Scientist: The target is a ThiS family protein from unclassified Pelagibacteraceae.

Its sequence is: MKVTIKYFSWIRVKIQKSHEIFEFSDDLTFSKLKNELIHHNSFFDEIFKDSSIKFFLNLKEITNEDISLNDGDEIALLPPVTGG

The starting minibinder is: DPVIDRIIDEFVREAEKIIAKYAEKLKGVKSDKDRMRLFLQALSDIDDVVMEKLGEIKEYERRKGIHEPEKLREFMALQGESDAAIYRVFFNQ

The predicted pose of the binder on its target:
């Protein structure tokens, strides 16, 4: 299963990439994906602890952490609007 | 440093062009899905200019052996303001 993570704003600056493609052998929920990402790069722990960051699955906001992911899914990480 | 100031000014001008471009494109959008797609594209276009201009600033500082952290903070604040402008265009925030 391939999942694309899209980075925006200060997250893109920190990571220095517009996106990353991750491949997993098993079925995945969003909550399990978060754990896998933290293990891969501990910077994701900071992202997922920030309650102001919104997460979108294929252009729809994720409201259920247990939502199942499919091959080719795209997840956007959107930090909040700030004046600086 | 006048070179860094010029790079920051270029960012502001490019960001203003992008904001205007997407404000015009938004006029033809009829669905929430298409609006969200265009919104993410606008943020991505802003971020592309940010990465380009930040790279130019960092390379110039490295080449000249200078360090101006105040200018970098100014640039990042302007990046945040550019994102806020995109949000206002799409969501009147």
């Amino acid at each position: 299963m391939k999942v694309t993570i899209k980075y925006f704003s200060w997250i893109r600056v920190k990571i220095q990439k517009s996106h990353e493609i991750f491949e997993f052998s098993d079925d995945l929920t969003f909550s399990k994906l978060k754990n896998e990402l933290i293990h891969h790069n501990s910077f994701f722990d900071e992202i997922f602890k920030d309650s102001s960051i919104k997460f979108f699955l294929n252009l729809k906001e994720i409201t259920n952490e247990d939502i199942s992911l499919n091959d080719g899914d795209e997840i956007a990480l959107l930090p909040p609007v700030t004046g600086g | 440093d006048p070179v860094i100031d010029r790079i920051i000014d270029e960012f502001v001008r490019e960001a203003e062009k992008i904001i205007a471009k997407y404000a015009e494109k938004l006029k033809g959008v009829k669905s929430d899905k298409d609006r969200m797609r265009l919104f993410l594209q606008a943020l991505s276009d802003i971020d592309d200019v940010v990465m380009e201009k930040l790279g130019e600033i960092k390379e110039y500082e490295r080449r000249k052996g200078i360090h101006e952290p105040e200018k970098l903070r100014e640039f990042m604040a302007l990046q945040g303001e550019s994102d806020a402008a995109i949000y206002r265009v799409f969501f009147n925030q």

All structures and binding outcomes here are computed predictions, not measurements.

Is the binder swap S44->A likely to make it stickier toward the target?

Colleague: No, likely less sticky. On the binder's second helix, S44 hydrogen-bonds to target R12. Alanine lacks the hydroxyl and only grazes target F8 and R12, so it seems to offer little in exchange. S44 stays.

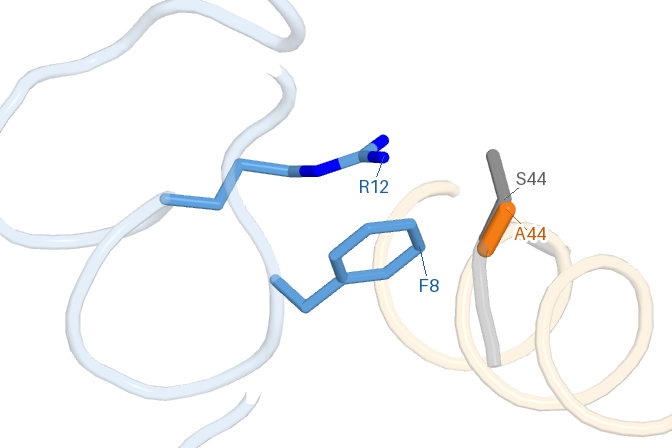
S44->A beside target F8 and R12, with the old side chain gray, the new one orange and target residues blue. These views use one predicted model apiece and draw its polar contacts as dashes; a bond that most other predictions lack is treated as absent in the text.

Scientist: With D47->I, would the binder hold on more firmly?

Colleague: No, far less firmly, by prediction. D47, on helix 2, rests against target F8 and R12, hydrogen-bonds to the backbone of target S9, and forms a salt bridge with R12. Isoleucine can make neither polar interaction, which may explain why no reliable bound arrangement emerges. D47 is kept.

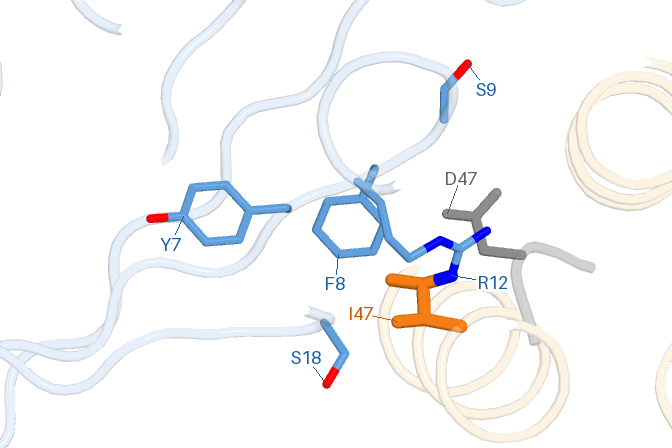
D47->I among target Y7, F8, S9, R12 and S18.

Scientist: How is Y87->F expected to compare with the best design so far?

Colleague: Binding is likely comparable. Either ring at this helix 3 position lies against target V81, suggesting that the tyrosine hydroxyl adds little here. The swap is not carried forward.

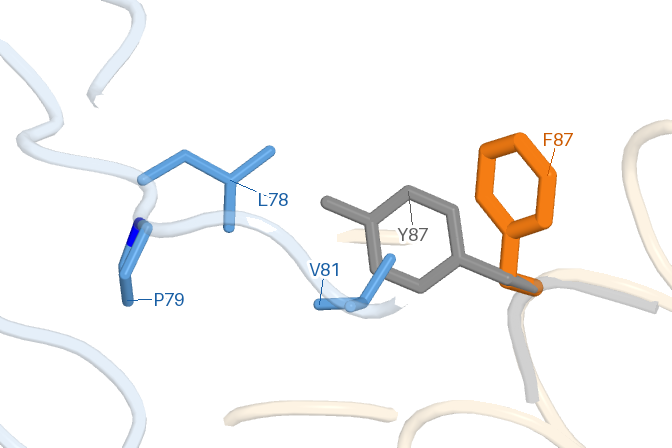
Y87->F near target L78, P79 and V81.

Scientist: In brief, what follows from S44->A together with D48->L?

Colleague: A steep predicted decline. Both helix 2 residues engage target R12, S44 through a hydrogen bond and D48 through a salt bridge. Without them, the binder cannot be placed with confidence, and the pair is dropped. S44->A alone costs less, so losing the acid probably adds to the damage, though D48->L is not tried by itself.

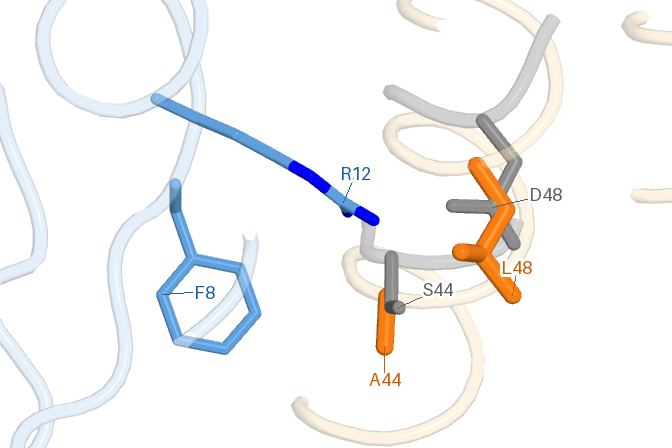
S44->A and D48->L with target F8 and R12.

Scientist: What does A77->S do to the strength of the complex?

Colleague: Nothing notable is predicted. Neither alanine nor serine at this helix 3 position keeps a consistent contact with the target, so the added hydroxyl has no evident partner there. A77 remains.

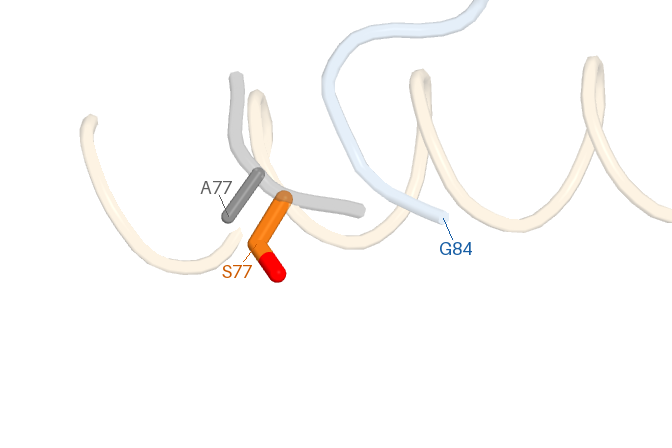
A77->S shown with target G84.

Scientist: What consequence does R37->P have for binding?

Colleague: It is expected to weaken. Like arginine, proline touches target L59, which loses binder K33 as a neighbour and gains binder L40. That exchange hardly explains the decline. Proline lacks a backbone amide hydrogen and may distort helix 2. The binder keeps R37.

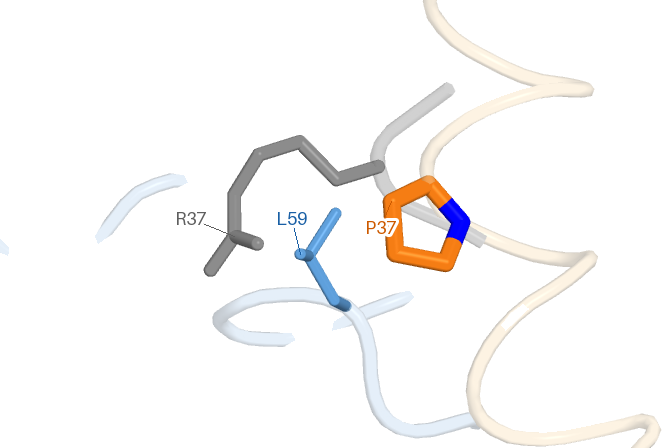
R37->P next to target L59.

Scientist: Is S44->E likely to make the binder stickier?

Colleague: No, likely less sticky. Glutamate forms a salt bridge with target K6 and leans on target F8, but serine's hydrogen bond to target R12 is gone. The new charge pair may not repay the cost of stripping water from another acid near binder D47 and D48. The swap is set aside.

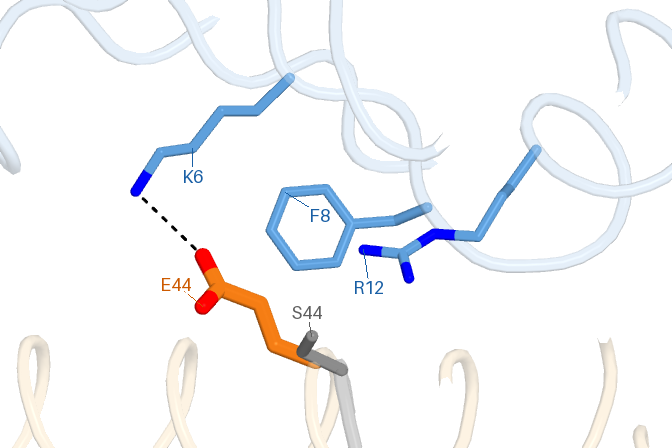
S44->E with target K6, F8 and R12.

Scientist: Would L43->E give a firmer hold?

Colleague: No, the modelled hold is much looser. L43, on helix 2, sits against the ring of target F8, whereas the glutamate variant has no dependable placement. Burying a charge against that nonpolar surface is probably costly. L43 stays.

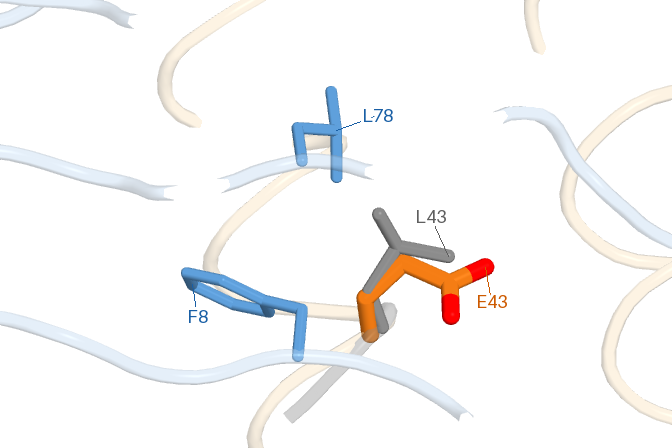
L43->E beside target F8 and L78.

Scientist: What is the expected outcome of L26->A with K33->L?

Colleague: Binding is likely improved, and this becomes the best design so far. Position 26, on helix 1, has no lasting target contact either way. On helix 2, L33 meets target L59 as lysine does, plausibly as a better nonpolar match. Binder F39 also gains contact with target V81, and binder Y87 with target T82. The swaps arrive together, so neither can take sole credit.

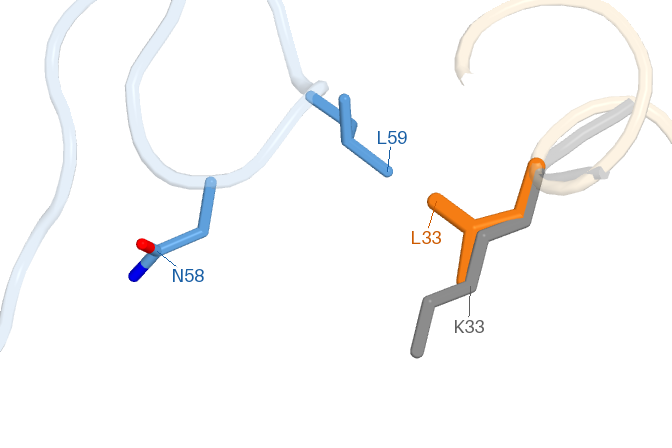
K33->L near target N58 and L59.

Scientist: What effect does S44->Q have on that design?

Colleague: None, as predicted. Glutamine settles against target F8 in place of serine's hydrogen bond to target R12, and binder D47 loses its salt bridge to that arginine. The new packing may offset those losses. S44 is retained.

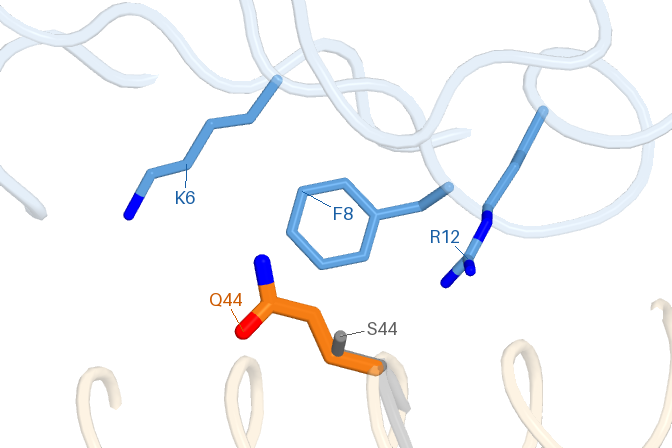
S44->Q alongside target K6, F8 and R12.

Scientist: What does F39->L do to the strength of the complex?

Colleague: It weakens the modelled complex. From helix 2, F39 reaches target L78 and V81, while leucine makes no persistent contact. Binder Y87 also loses target T82. Binder L43 picks up target L78 and binder Q79 hydrogen-bonds to target S9, but these apparently cannot replace the larger ring. F39 stays.

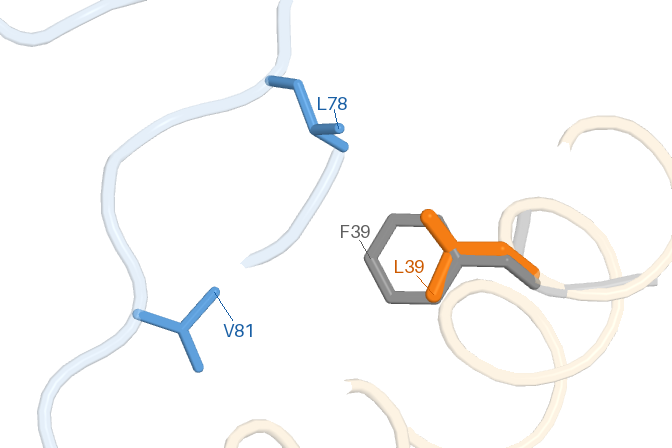
F39->L with target L78 and V81.

Scientist: How does D47->N affect binding?

Colleague: It is predicted to become far weaker. Asparagine still touches target R12, but a hydrogen bond replaces the salt bridge, and its backbone partner shifts from target S9 to Y7. Binder F39 loses target V81, binder M51 loses target V13, and binder S44 no longer bonds to target R12. Since the shape barely changes, the site probably wants a carboxylate, with its charge and two accepting oxygens. D47 is kept.

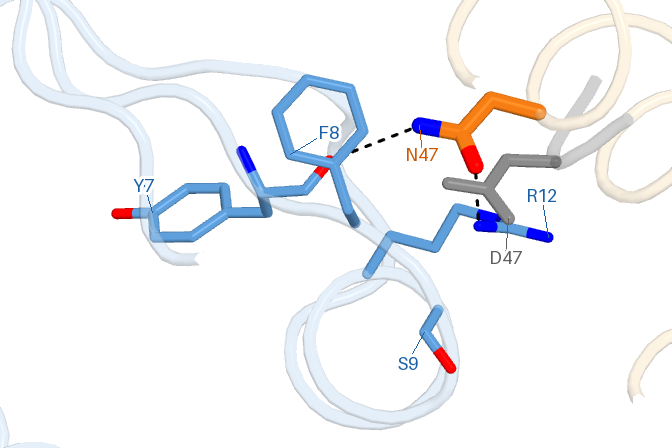
D47->N amid target Y7, F8, S9 and R12.

Scientist: Is Q79->L likely to give a stickier binder?

Colleague: Yes, likely stickier. In the best design so far, Q79 on helix 3 only brushes target S9, W10 and V13. Leucine nestles against S9, and binder M76 gains contact with target W10. A nonpolar side chain may let this stretch of helix fit more snugly. The swap is carried forward.

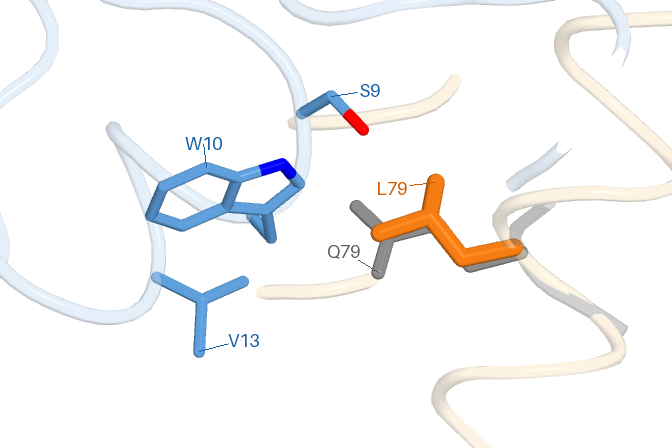
Q79->L near target S9, W10 and V13.

Scientist: With P2->S added, would the binder hold on more firmly?

Colleague: Yes, more firmly in the prediction, making this the best design so far. Neither residue, at the start of helix 1, has a stable target contact. Elsewhere, binder D47 gains packing against target F8, while its salt bridge and binder S44's hydrogen bond to target R12 both disappear. These contacts don't explain the gain, which may be indirect.

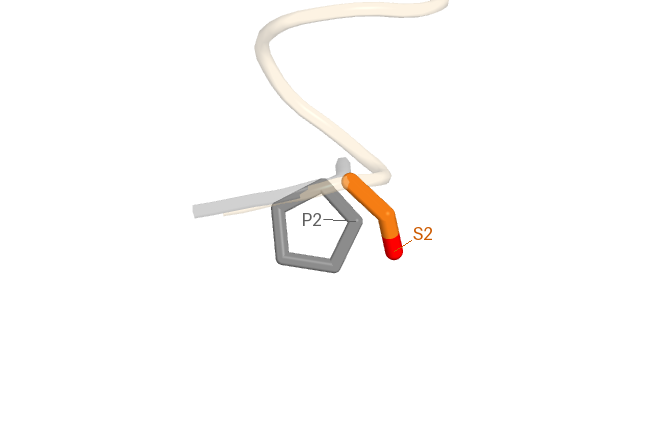
P2->S, with no target residue close enough to draw.

Scientist: How should Q93->H compare with the best design so far?

Colleague: It likely binds about as well. This is the binder's last residue, in a loop, and neither glutamine nor histidine engages the target consistently. Q93 stays.

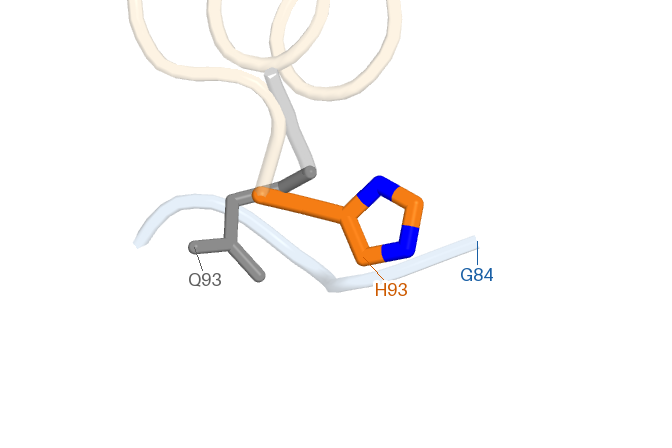
Q93->H shown with target G84.

Scientist: Briefly, what is the consequence of Q93->T?

Colleague: No expected change in binding. Threonine, like glutamine, finds no regular partner on the target, which suggests a tolerant position. The swap is not adopted.

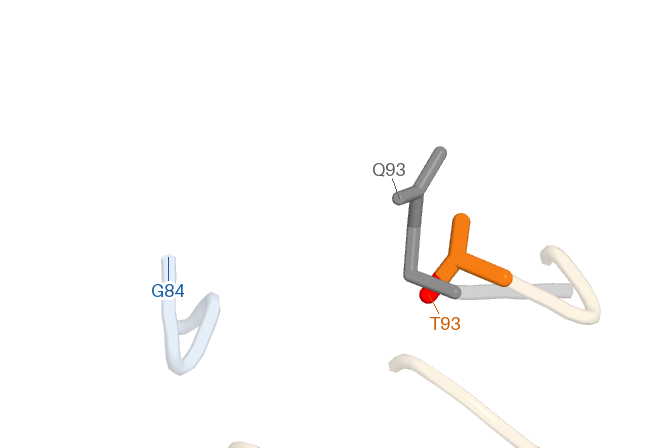
Q93->T shown with target G84.

Scientist: What does F39->G do to the strength of the complex?

Colleague: It is predicted to weaken it. Glycine has no side chain to cover target L78 and V81. Binder Y87 and F91 now touch L78, and Y87 hydrogen-bonds to the backbone of target P79 while losing target T82. As with leucine here, the neighbours seem unable to make up for the missing ring. F39 remains.

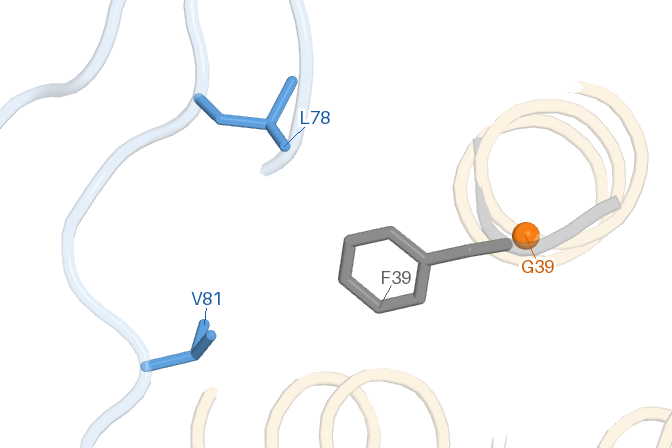
F39->G beside target L78 and V81.

Scientist: Which design ranks highest overall?

Colleague: The one carrying P2->S, L26->A, K33->L and Q79->L. It is predicted to bind far better than the start, and its interface is modelled with confidence.

Its sequence is: DSVIDRIIDEFVREAEKIIAKYAEKAKGVKSDLDRMRLFLQALSDIDDVVMEKLGEIKEYERRKGIHEPEKLREFMALLGESDAAIYRVFFNQ

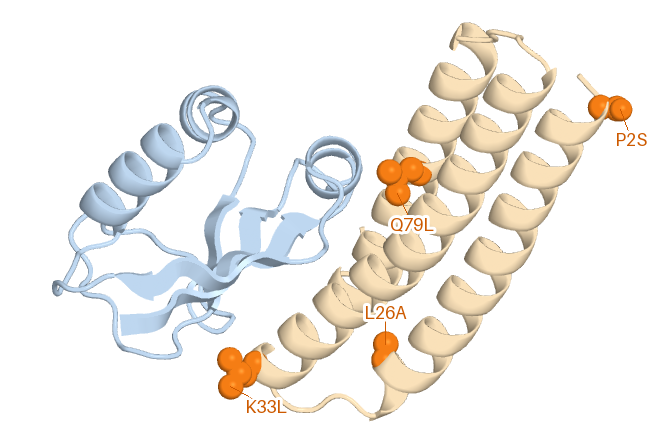
The whole final complex, with the target pale blue, the binder pale orange and side chains that differ from the start as orange spheres.

Scientist: So what does this target want from a binder?

Colleague: The predictions favor a nonpolar face on helix 2 next to an acidic anchor. Binder L33, M36 and R37 gather around target L59, while binder F39, L40 and L43 cover target F8, L78 and V81. Position 39 does best with the large aromatic ring, and 43 with a hydrophobic side chain.

The anchor is binder D47, bonded to the backbone of target S9, with binder D48 pairing with target R12. D47's own salt bridge is absent from the top design, so its backbone bond may matter more. At binder position 44, neutral polar serine or glutamine is favored.

On helix 3, the predictions favor leucine at 79 against target S9, beside binder M76 on target W10 and V13. Binder D83 hydrogen-bonds to target S9, though no variant tests it, and either tyrosine or phenylalanine at 87 can cover target V81.

They argue against shrinking the binder's F39, putting glutamate at 43, alanine or glutamate at 44, or proline at 37, and giving up the acid at 47, or probably at 48.